# Fitting a nanobody to a helical patch of a Streptomyces dehydrogenase

How does a binder grip a surface that offers so little to hold? The target is a short subunit dehydrogenase from an unclassified Streptomyces, possibly just one domain of it. The site is largely helical, with alanine and glycine lying among leucines and charged residues. A partner has to cover that low, nonpolar ground without stranding charges or backbone groups away from water.

The target sequence: MTATTTDRRVIVVTGVSSGFGSLAAGALAAAGHTVYAGMRATADRNAPRVAELAALAAADGVDVRGIEMDVQDQVSVDAAIDRIVAERGRLDAVVHNAGHMTLGPAEAFTPEQLAALYDVNVLSTQRVNRAALPHLRRRCRSGAPLGLPGPSRRETNRS

The starting binder, a nanobody of 119 residues: QVQLVESGGGLVQAGGSLRLSCAASGILSDILRMGWYRQAPGKERELVAGIYLVNDRTYYADSVKGRFTISRDNAKNTVYLQMNSLKPEDTAVYYCAANGGLSPTPAYWGQGTQVTVSS

In silico complex, binder last:
Amino acid sequence: MTATTTDRRVIVVTGVSSGFGSLAAGALAAAGHTVYAGMRATADRNAPRVAELAALAAADGVDVRGIEMDVQDQVSVDAAIDRIVAERGRLDAVVHNAGHMTLGPAEAFTPEQLAALYDVNVLSTQRVNRAALPHLRRRCRSGAPLGLPGPSRRETNRS
Amino acid sequence: QVQLVESGGGLVQAGGSLRLSCAASGILSDILRMGWYRQAPGKERELVAGIYLVNDRTYYADSVKGRFTISRDNAKNTVYLQMNSLKPEDTAVYYCAANGGLSPTPAYWGQGTQVTVSS
Repeated sequence: MTATTTDRRVIVVTGVSSGFGSLAAGALAAAGHTVYAGMRATADRNAPRVAELAALAAADGVDVRGIEMDVQDQVSVDAAIDRIVAERGRLDAVVHNAGHMTLGPAEAFTPEQLAALYDVNVLSTQRVNRAALPHLRRRCRSGAPLGLPGPSRRETNRS
Repeated sequence: QVQLVESGGGLVQAGGSLRLSCAASGILSDILRMGWYRQAPGKERELVAGIYLVNDRTYYADSVKGRFTISRDNAKNTVYLQMNSLKPEDTAVYYCAANGGLSPTPAYWGQGTQVTVSS
């Protein structure tokens, strides 16, 4: 066992396929936490990604795994949160990373494009928060924070 | 976008020591881990040691635990591998590597430095 004496927390990071979500999940796993890397299509296009996470966990001695989570689909979100709680008995934090930065002039977006951006970048966090809050509230007395926005949200749009 | 330059390899007798250095330059904000791999003739490249840049957490292949130590100098963006109690089976080309994200396969590699341990 590592020499850490810090309580291990159970954390889900949404939208972990590459980029900052992958960095955030990795940093949390390196700190000794149990990390669920949320992504879509884990049995399909992201199955190699799930396998890579398993290999990394074994090689580095960290506790990270992929989990099916489509933040645009409340049923998928509910199932993922339920599975985490069933497997670990707790959920301590959510890192909101899912979403897309759109490159281009804002004036060029159709209303439908704007709605899709709003759904994936804004409504997604509400879906995950609503599923996670009952479990995070049970952990409030331990000081666990409510969900954390990911680096791919609005505040990174200057890129 | 990341360049890795190794130094410190050479010829050493069994039981001896070497210290490898890897200087990193470029855009490092996307790098989660840095580490050392080695490849002996006719063998696959294998992990030797790694270090997480966020908190200096280290990990080692079983074959080198207790003999090798990975460390870094954050101010110089340099990662070190101190290799003690060297054995002939440690003979290999040693590569510095950097991983972006959670991929087990490094995204960036140095050119390698030869380490030869004579009996």

Nothing here is measured in an experiment; structures and outcomes alike are computational predictions. Numbering runs sequentially along each chain, with no antibody scheme. Each candidate is made from the best design so far, and residues belong to the binder unless assigned to the target.

## 1. N55L and G101W

Is the candidate with N55L and G101W predicted to bind worse than the starting design? Yes, it is worse. N55 in CDR2 only grazes target A30 and A31, as G101 in CDR3 does target S22 and L23. After the substitutions, the binder has no reliable placement. Losing a polar amide or crowding a flexible loop could each be responsible.

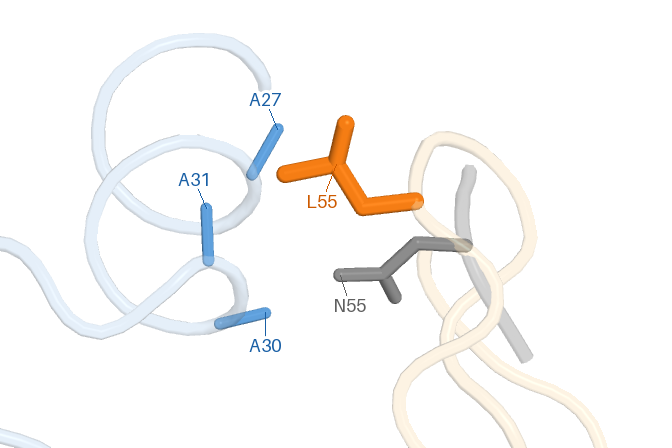
N55L beside target A27, A30 and A31, with the old side chain gray, the new one orange and the target's residues blue. Only one of the repeated predictions is pictured each time, with dashes for its possible hydrogen bonds; some don't hold up in repeat predictions, and the text doesn't count them.

## 2. R57N

Weaker or stronger: the binder with R57N? Weaker, by prediction. R57 in CDR2 lies against target A30 and V62 and hydrogen bonds to the backbone of target D60 and G61. With asparagine, the binding arrangement becomes uncertain. Asparagine can also donate hydrogen bonds, but probably lacks the reach to do both jobs.

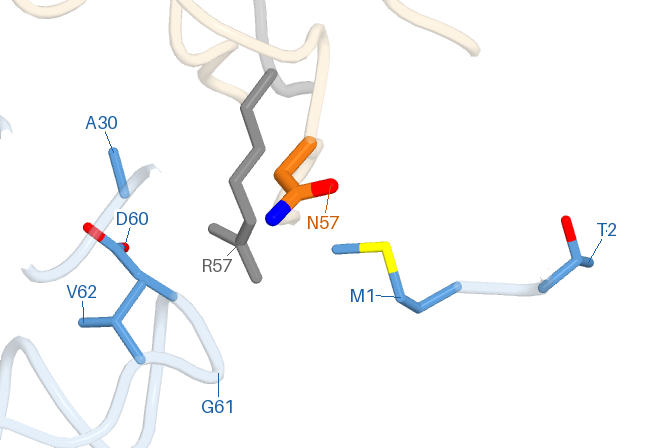
R57N with target A30, D60, G61 and V62.

## 3. L32V and R57S

Would a candidate with L32V and R57S outcompete the starting design? No, the prediction is that it would lose. L32 in CDR1 covers target G26 and A27, while R57 reaches the backbone around target G61. Both side chains get shorter, and no dependable complex emerges. Either may fall short of its former partners.

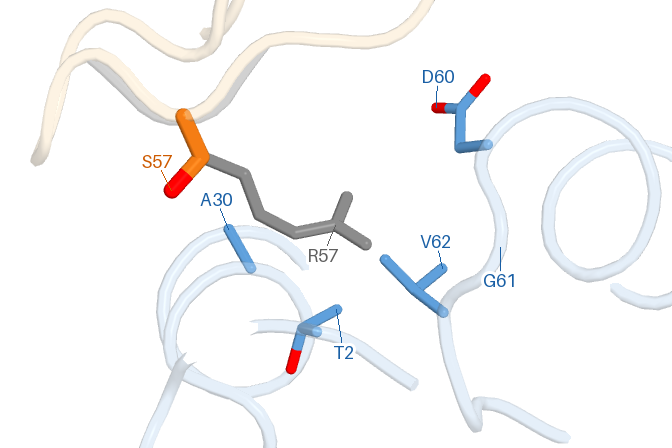
R57S laid onto the earlier design's pose, near target A30, D60, G61 and V62.

## 4. S29V and Y52F

What affinity change is expected from S29V with Y52F? A decrease. S29 in CDR1 merely brushes target L23, whereas Y52 in CDR2 rests on target A30 and D60 and hydrogen bonds to that aspartate. The candidate cannot be placed with confidence. The missing tyrosine hydroxyl is a natural suspect, though this pair cannot establish it.

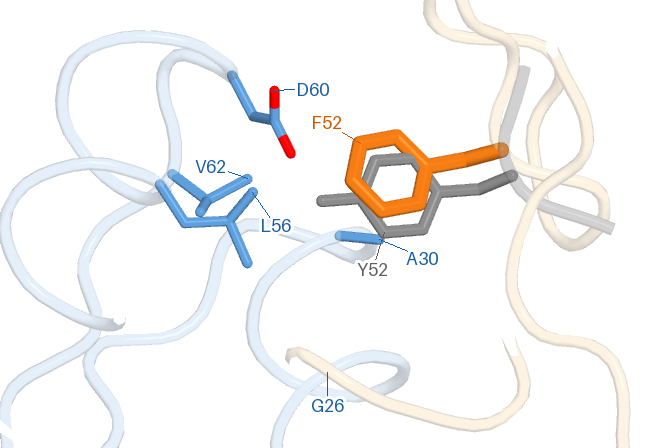
Y52F among target G26, A30, L56, D60 and V62.

## 5. R33I and Y52R

Is R33I with Y52R an upgrade? No, a predicted downgrade. R33 in CDR1 leans on target L56 and forms a salt bridge with target D60, the acid that Y52 also engages. Isoleucine cannot make that bridge. An arginine at 52 apparently fails to compensate, although the new geometry is too uncertain to inspect.

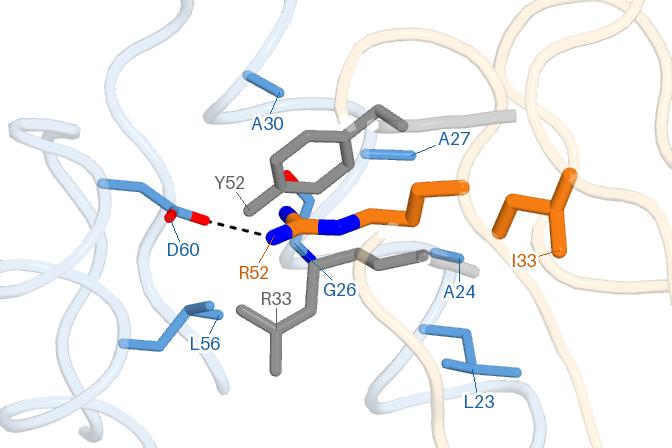
Y52R and R33I with target G26, A30, L56 and D60.

## 6. D30E and V54D

With D30E and V54D, would the binder hold on more firmly? No, less firmly, as modelled. D30 in CDR1 hardly meets target L23, while V54 in CDR2 sits on target A27. No trustworthy pose remains. Pressing a carboxylate against an alanine methyl group would plausibly cost hydration for no return, but D30E may contribute too.

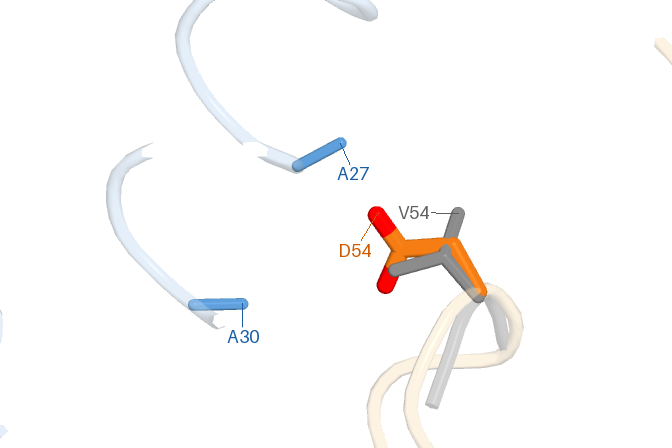
V54D laid onto the earlier design's pose, beside target A27 and A30.

## 7. Y52F

Does Y52F alone make a worse binder than the starting design? Yes, its predicted binding is worse, and its placement is unresolved. Phenylalanine keeps the ring that meets target A30 and D60 but lacks the hydroxyl. With the substitution now isolated, we can more reasonably infer that the hydrogen bond to target D60 matters.

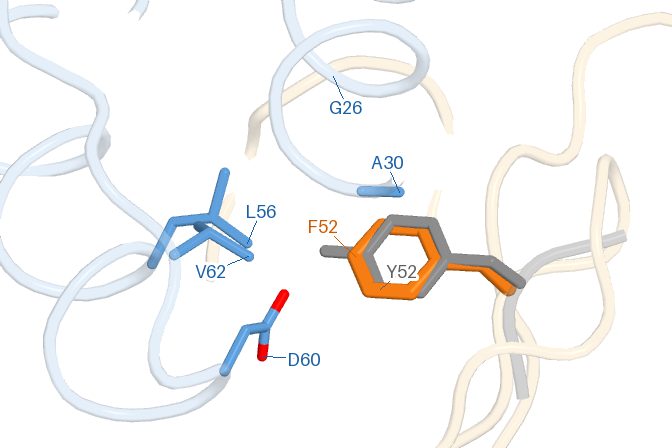
Y52F with target A30, D60 and V62.

## 8. Y52I and S103R

Weaker or stronger with Y52I and S103R? Weaker, the computation says, with no settled pose. Isoleucine offers target D60 neither ring nor hydroxyl, which fits the other results at 52. S103 in CDR3 only skims target R49 and L56, and the effect of replacing it cannot be separated here. The starting design remains the best design so far.

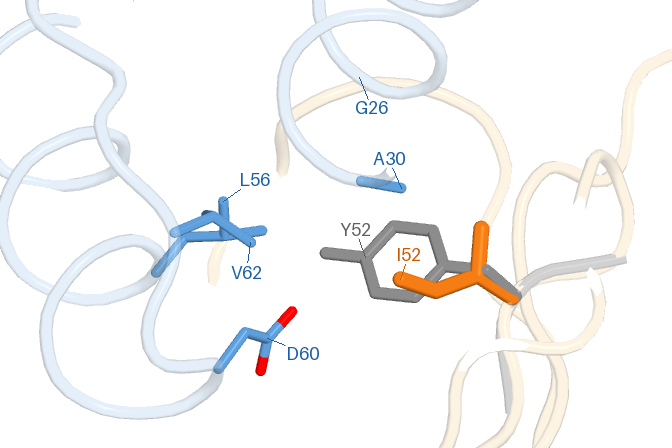
Y52I laid onto the earlier design's pose, near target A30, D60 and V62.

## 9. G100L and S103R

Would a candidate with G100L and S103R outcompete the starting design? Yes, on the prediction it plausibly would. Position 100 in CDR3 has no lasting target contact as glycine or leucine, and R103 skims target R49 and L56 just as serine does. The contacts therefore do not explain the gain. Replacing glycine might restrain the loop, but neither substitution can claim the credit. Both are carried forward.

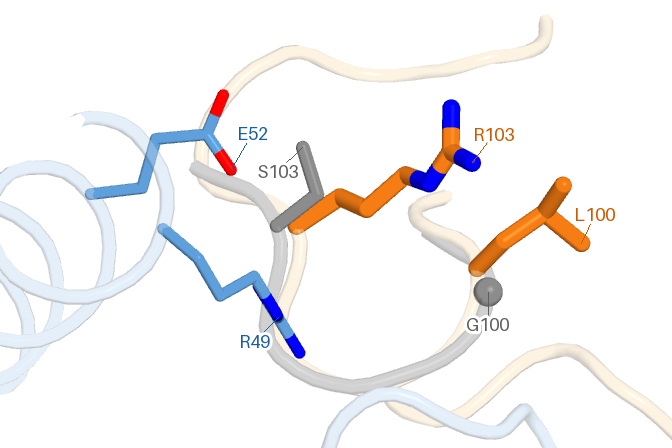
S103R and G100L with target R49 and E52.

## 10. L32W and Y59W

What is the expected affinity change for L32W with Y59W? A large decrease. In the best design so far, L32 rests on target G26 and Y59, in CDR2, on target D60. With the tryptophans, the binder finds no convincing seat. A glycine lets a partner approach a helix closely, so an indole might prop the surfaces apart, though either substitution could be at fault.

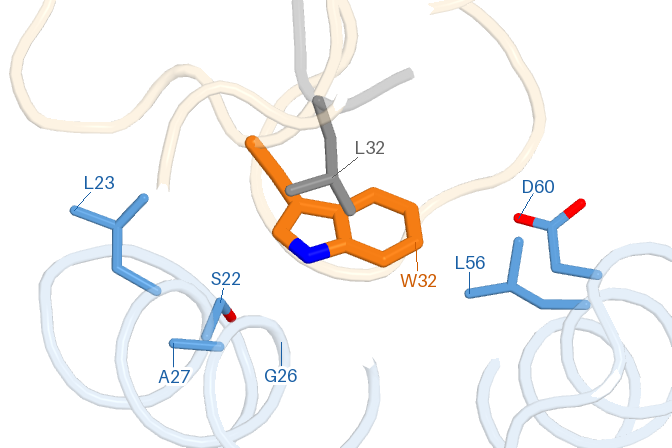
L32W near target S22, L23, G26 and A27.

## 11. Y59F

Is Y59F an upgrade? Yes, a predicted upgrade. Both rings lie against target D60, and elsewhere R33 gives up its packing on target L56, so no added contact explains the gain. Unlike Y52, Y59 makes no hydrogen bond to the target, and dropping an unpartnered hydroxyl may make the ring cheaper to bury. F59 joins L100 and R103 in the best design so far.

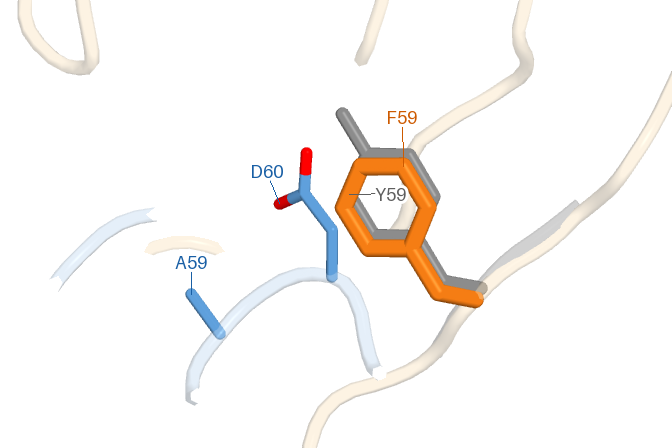
Y59F beside target A59 and D60.

## 12. Y52V and V54F

Would Y52V with V54F give a firmer hold? No, the modelled hold is far less firm. Y52 now touches target A30, D60 and V62 and retains its hydrogen bond to the aspartate, while V54 meets target A27. The candidate has no well-defined pose. Valine cannot supply that bond, and phenylalanine may be too bulky at 54.

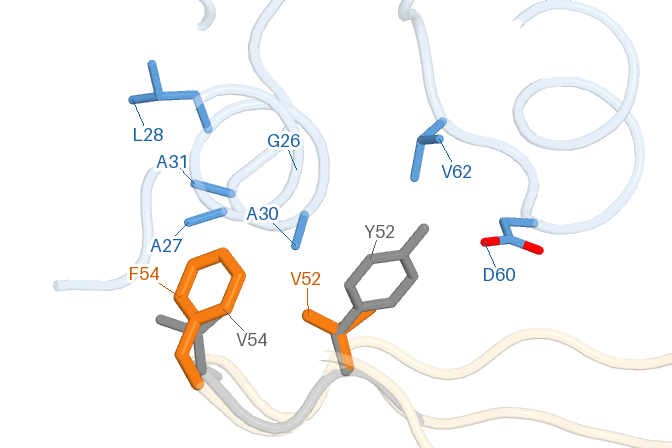
Y52V and V54F laid onto the earlier design's pose, with target A27, A30, D60 and V62.

## 13. N55L and F59W

Is a candidate with N55L and F59W worse than the best design so far? Yes, far worse in predicted binding. By now N55 lies against target A30 and hydrogen bonds to its backbone, which a leucine side chain cannot do. Tryptophan may also overfill the place of F59 beside target D60. With no credible complex to examine, both explanations stay open.

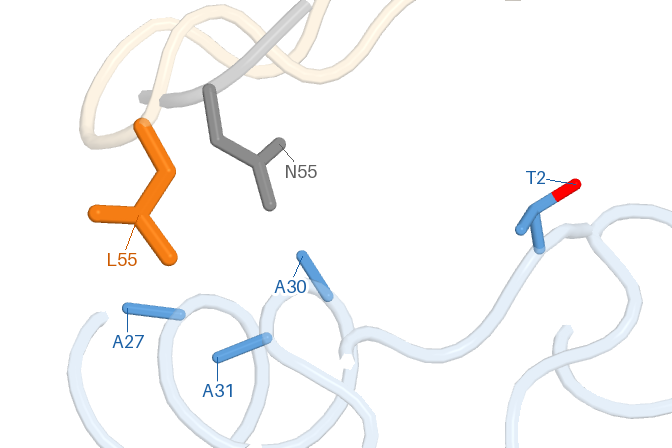
N55L with target T2, A27, A30 and A31.

## 14. F59L

Weaker or stronger: the binder with F59L? Much weaker, by prediction. Leucine still touches target D60, but packing is lost elsewhere: R33 on target D60, N55 on target A30 and R57 on target V62. The flat ring may help seat its neighbours in a way that a branched side chain cannot, however hydrophobic it is.

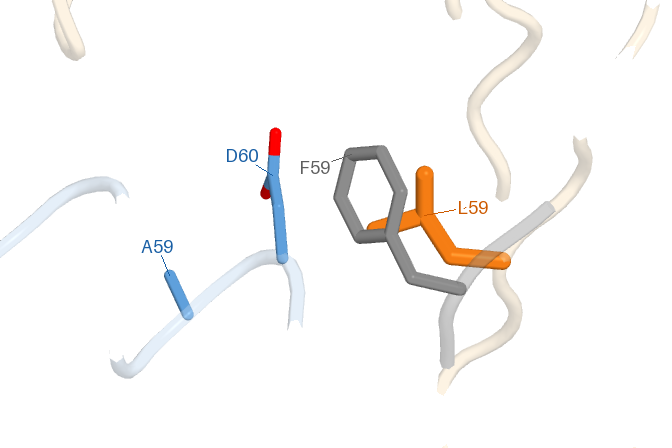
F59L beside target A59 and D60.

## 15. R57T

Would the R57T candidate outcompete the best design so far? No, it is predicted to lose heavily. Threonine stays on target A30 and bonds to its backbone, but gives up arginine's contact with target V62 and hydrogen bond to the target G61 backbone. N55 loses its hold on target A30, and L102 in CDR3 leaves target A25. A new contact between P104 and target A55 apparently cannot make up for the shorter reach.

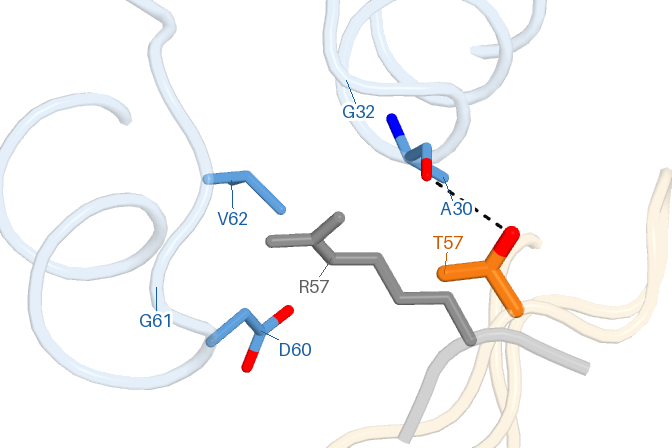
R57T with target A30, G32, G61 and V62.

## 16. R57S

What affinity change should we expect from R57S alone? A large decrease. Serine repeats threonine's pattern, bonding to the target A30 backbone while abandoning target G61 and V62, with the same shifts at N55, L102 and P104. L32 additionally meets target L23. Since asparagine, threonine and serine all fare worse, arginine's length, its charged tip or both seem to matter.

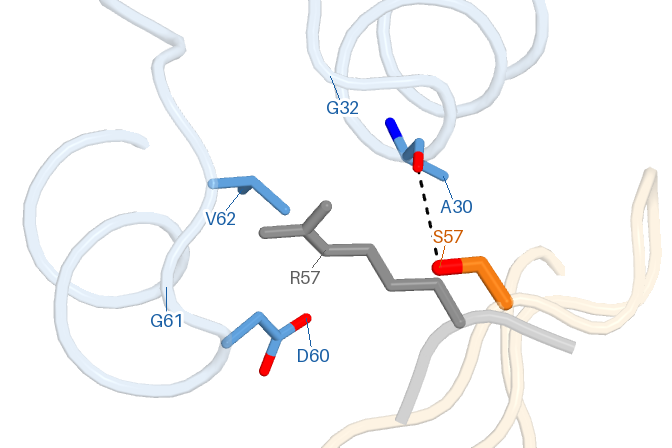
R57S with target A30, G32, G61 and V62.

## 17. L100R and P104L

Is L100R with P104L an upgrade? Yes, a computed upgrade. P104 in CDR3 touches only target E52. Leucine spreads across target E52, A55 and L56, and its backbone hydrogen bonds to that glutamate; proline has no backbone NH to donate. R103 also settles against target E52, while position 100 still has no steady partner. The contacts point toward P104L, but the substitutions are not tested apart. Both are kept.

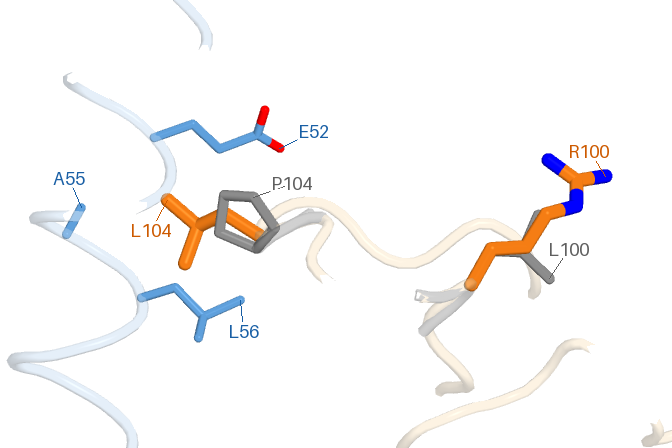
P104L and L100R with target E52, A55 and L56.

## 18. S29I and F59K

Given S29I and F59K, would the binder hold the target more firmly? No, less firmly, as predicted. Position 29 only brushes target L23 either way. Lysine lies along target A59 and D60, hydrogen bonding to the alanine's backbone without forming a salt bridge to the acid. R57 gains a bond to the target D60 backbone, but R33 loses its packing on target D60 and Y52 leaves target V62. Perhaps the ring's support outweighs the added hydrogen bonds, though S29I may share the blame. Neither is kept.

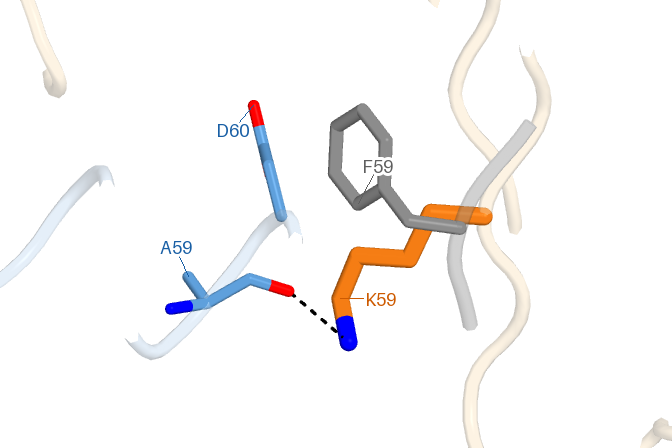
F59K beside target A59 and D60.

## What this target wants

The best design overall is candidate 17, carrying Y59F, G100R, S103R and P104L. It is predicted to bind far better than the start, with a confidently modelled interface.

Its sequence: QVQLVESGGGLVQAGGSLRLSCAASGILSDILRMGWYRQAPGKERELVAGIYLVNDRTFYADSVKGRFTISRDNAKNTVYLQMNSLKPEDTAVYYCAANRGLRLTPAYWGQGTQVTVSS

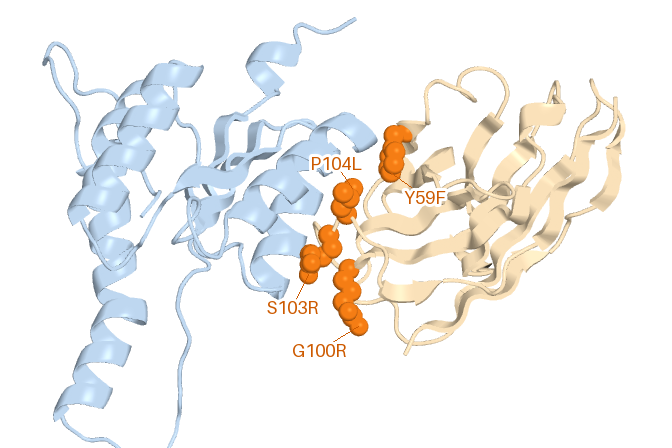
The whole final complex, with the target pale blue, the binder pale orange and the side chains that differ from the start as orange spheres.

Around target D60, the predictions favor a division of labour: R33 supplies the salt bridge, Y52 a ring and a hydrogen-bonding hydroxyl, and F59 a plain aromatic face. Beside them, the long R57 reaches the backbone of target A30 and G61, and the polar N55 bonds to that of target A30.

Along the helices, they favor moderate aliphatic side chains: L32 on target G26, V54 on target A27, and L104 across target E52, A55 and L56. L102, never varied, spans target S22, A25, G26, L53 and L56. R103 forms a salt bridge with target E52, though it lies near the like charge of target R49.

The predictions argue most directly against shortening 57, removing the hydroxyl at 52 or trading the ring at 59 for leucine. Paired substitutions suggest, less surely, avoiding tryptophan at 32, 59 and 101, charge or bulk at 54, and leucine at 55. They favor snug nonpolar cover for this surface, with polar groups where the target offers a partner.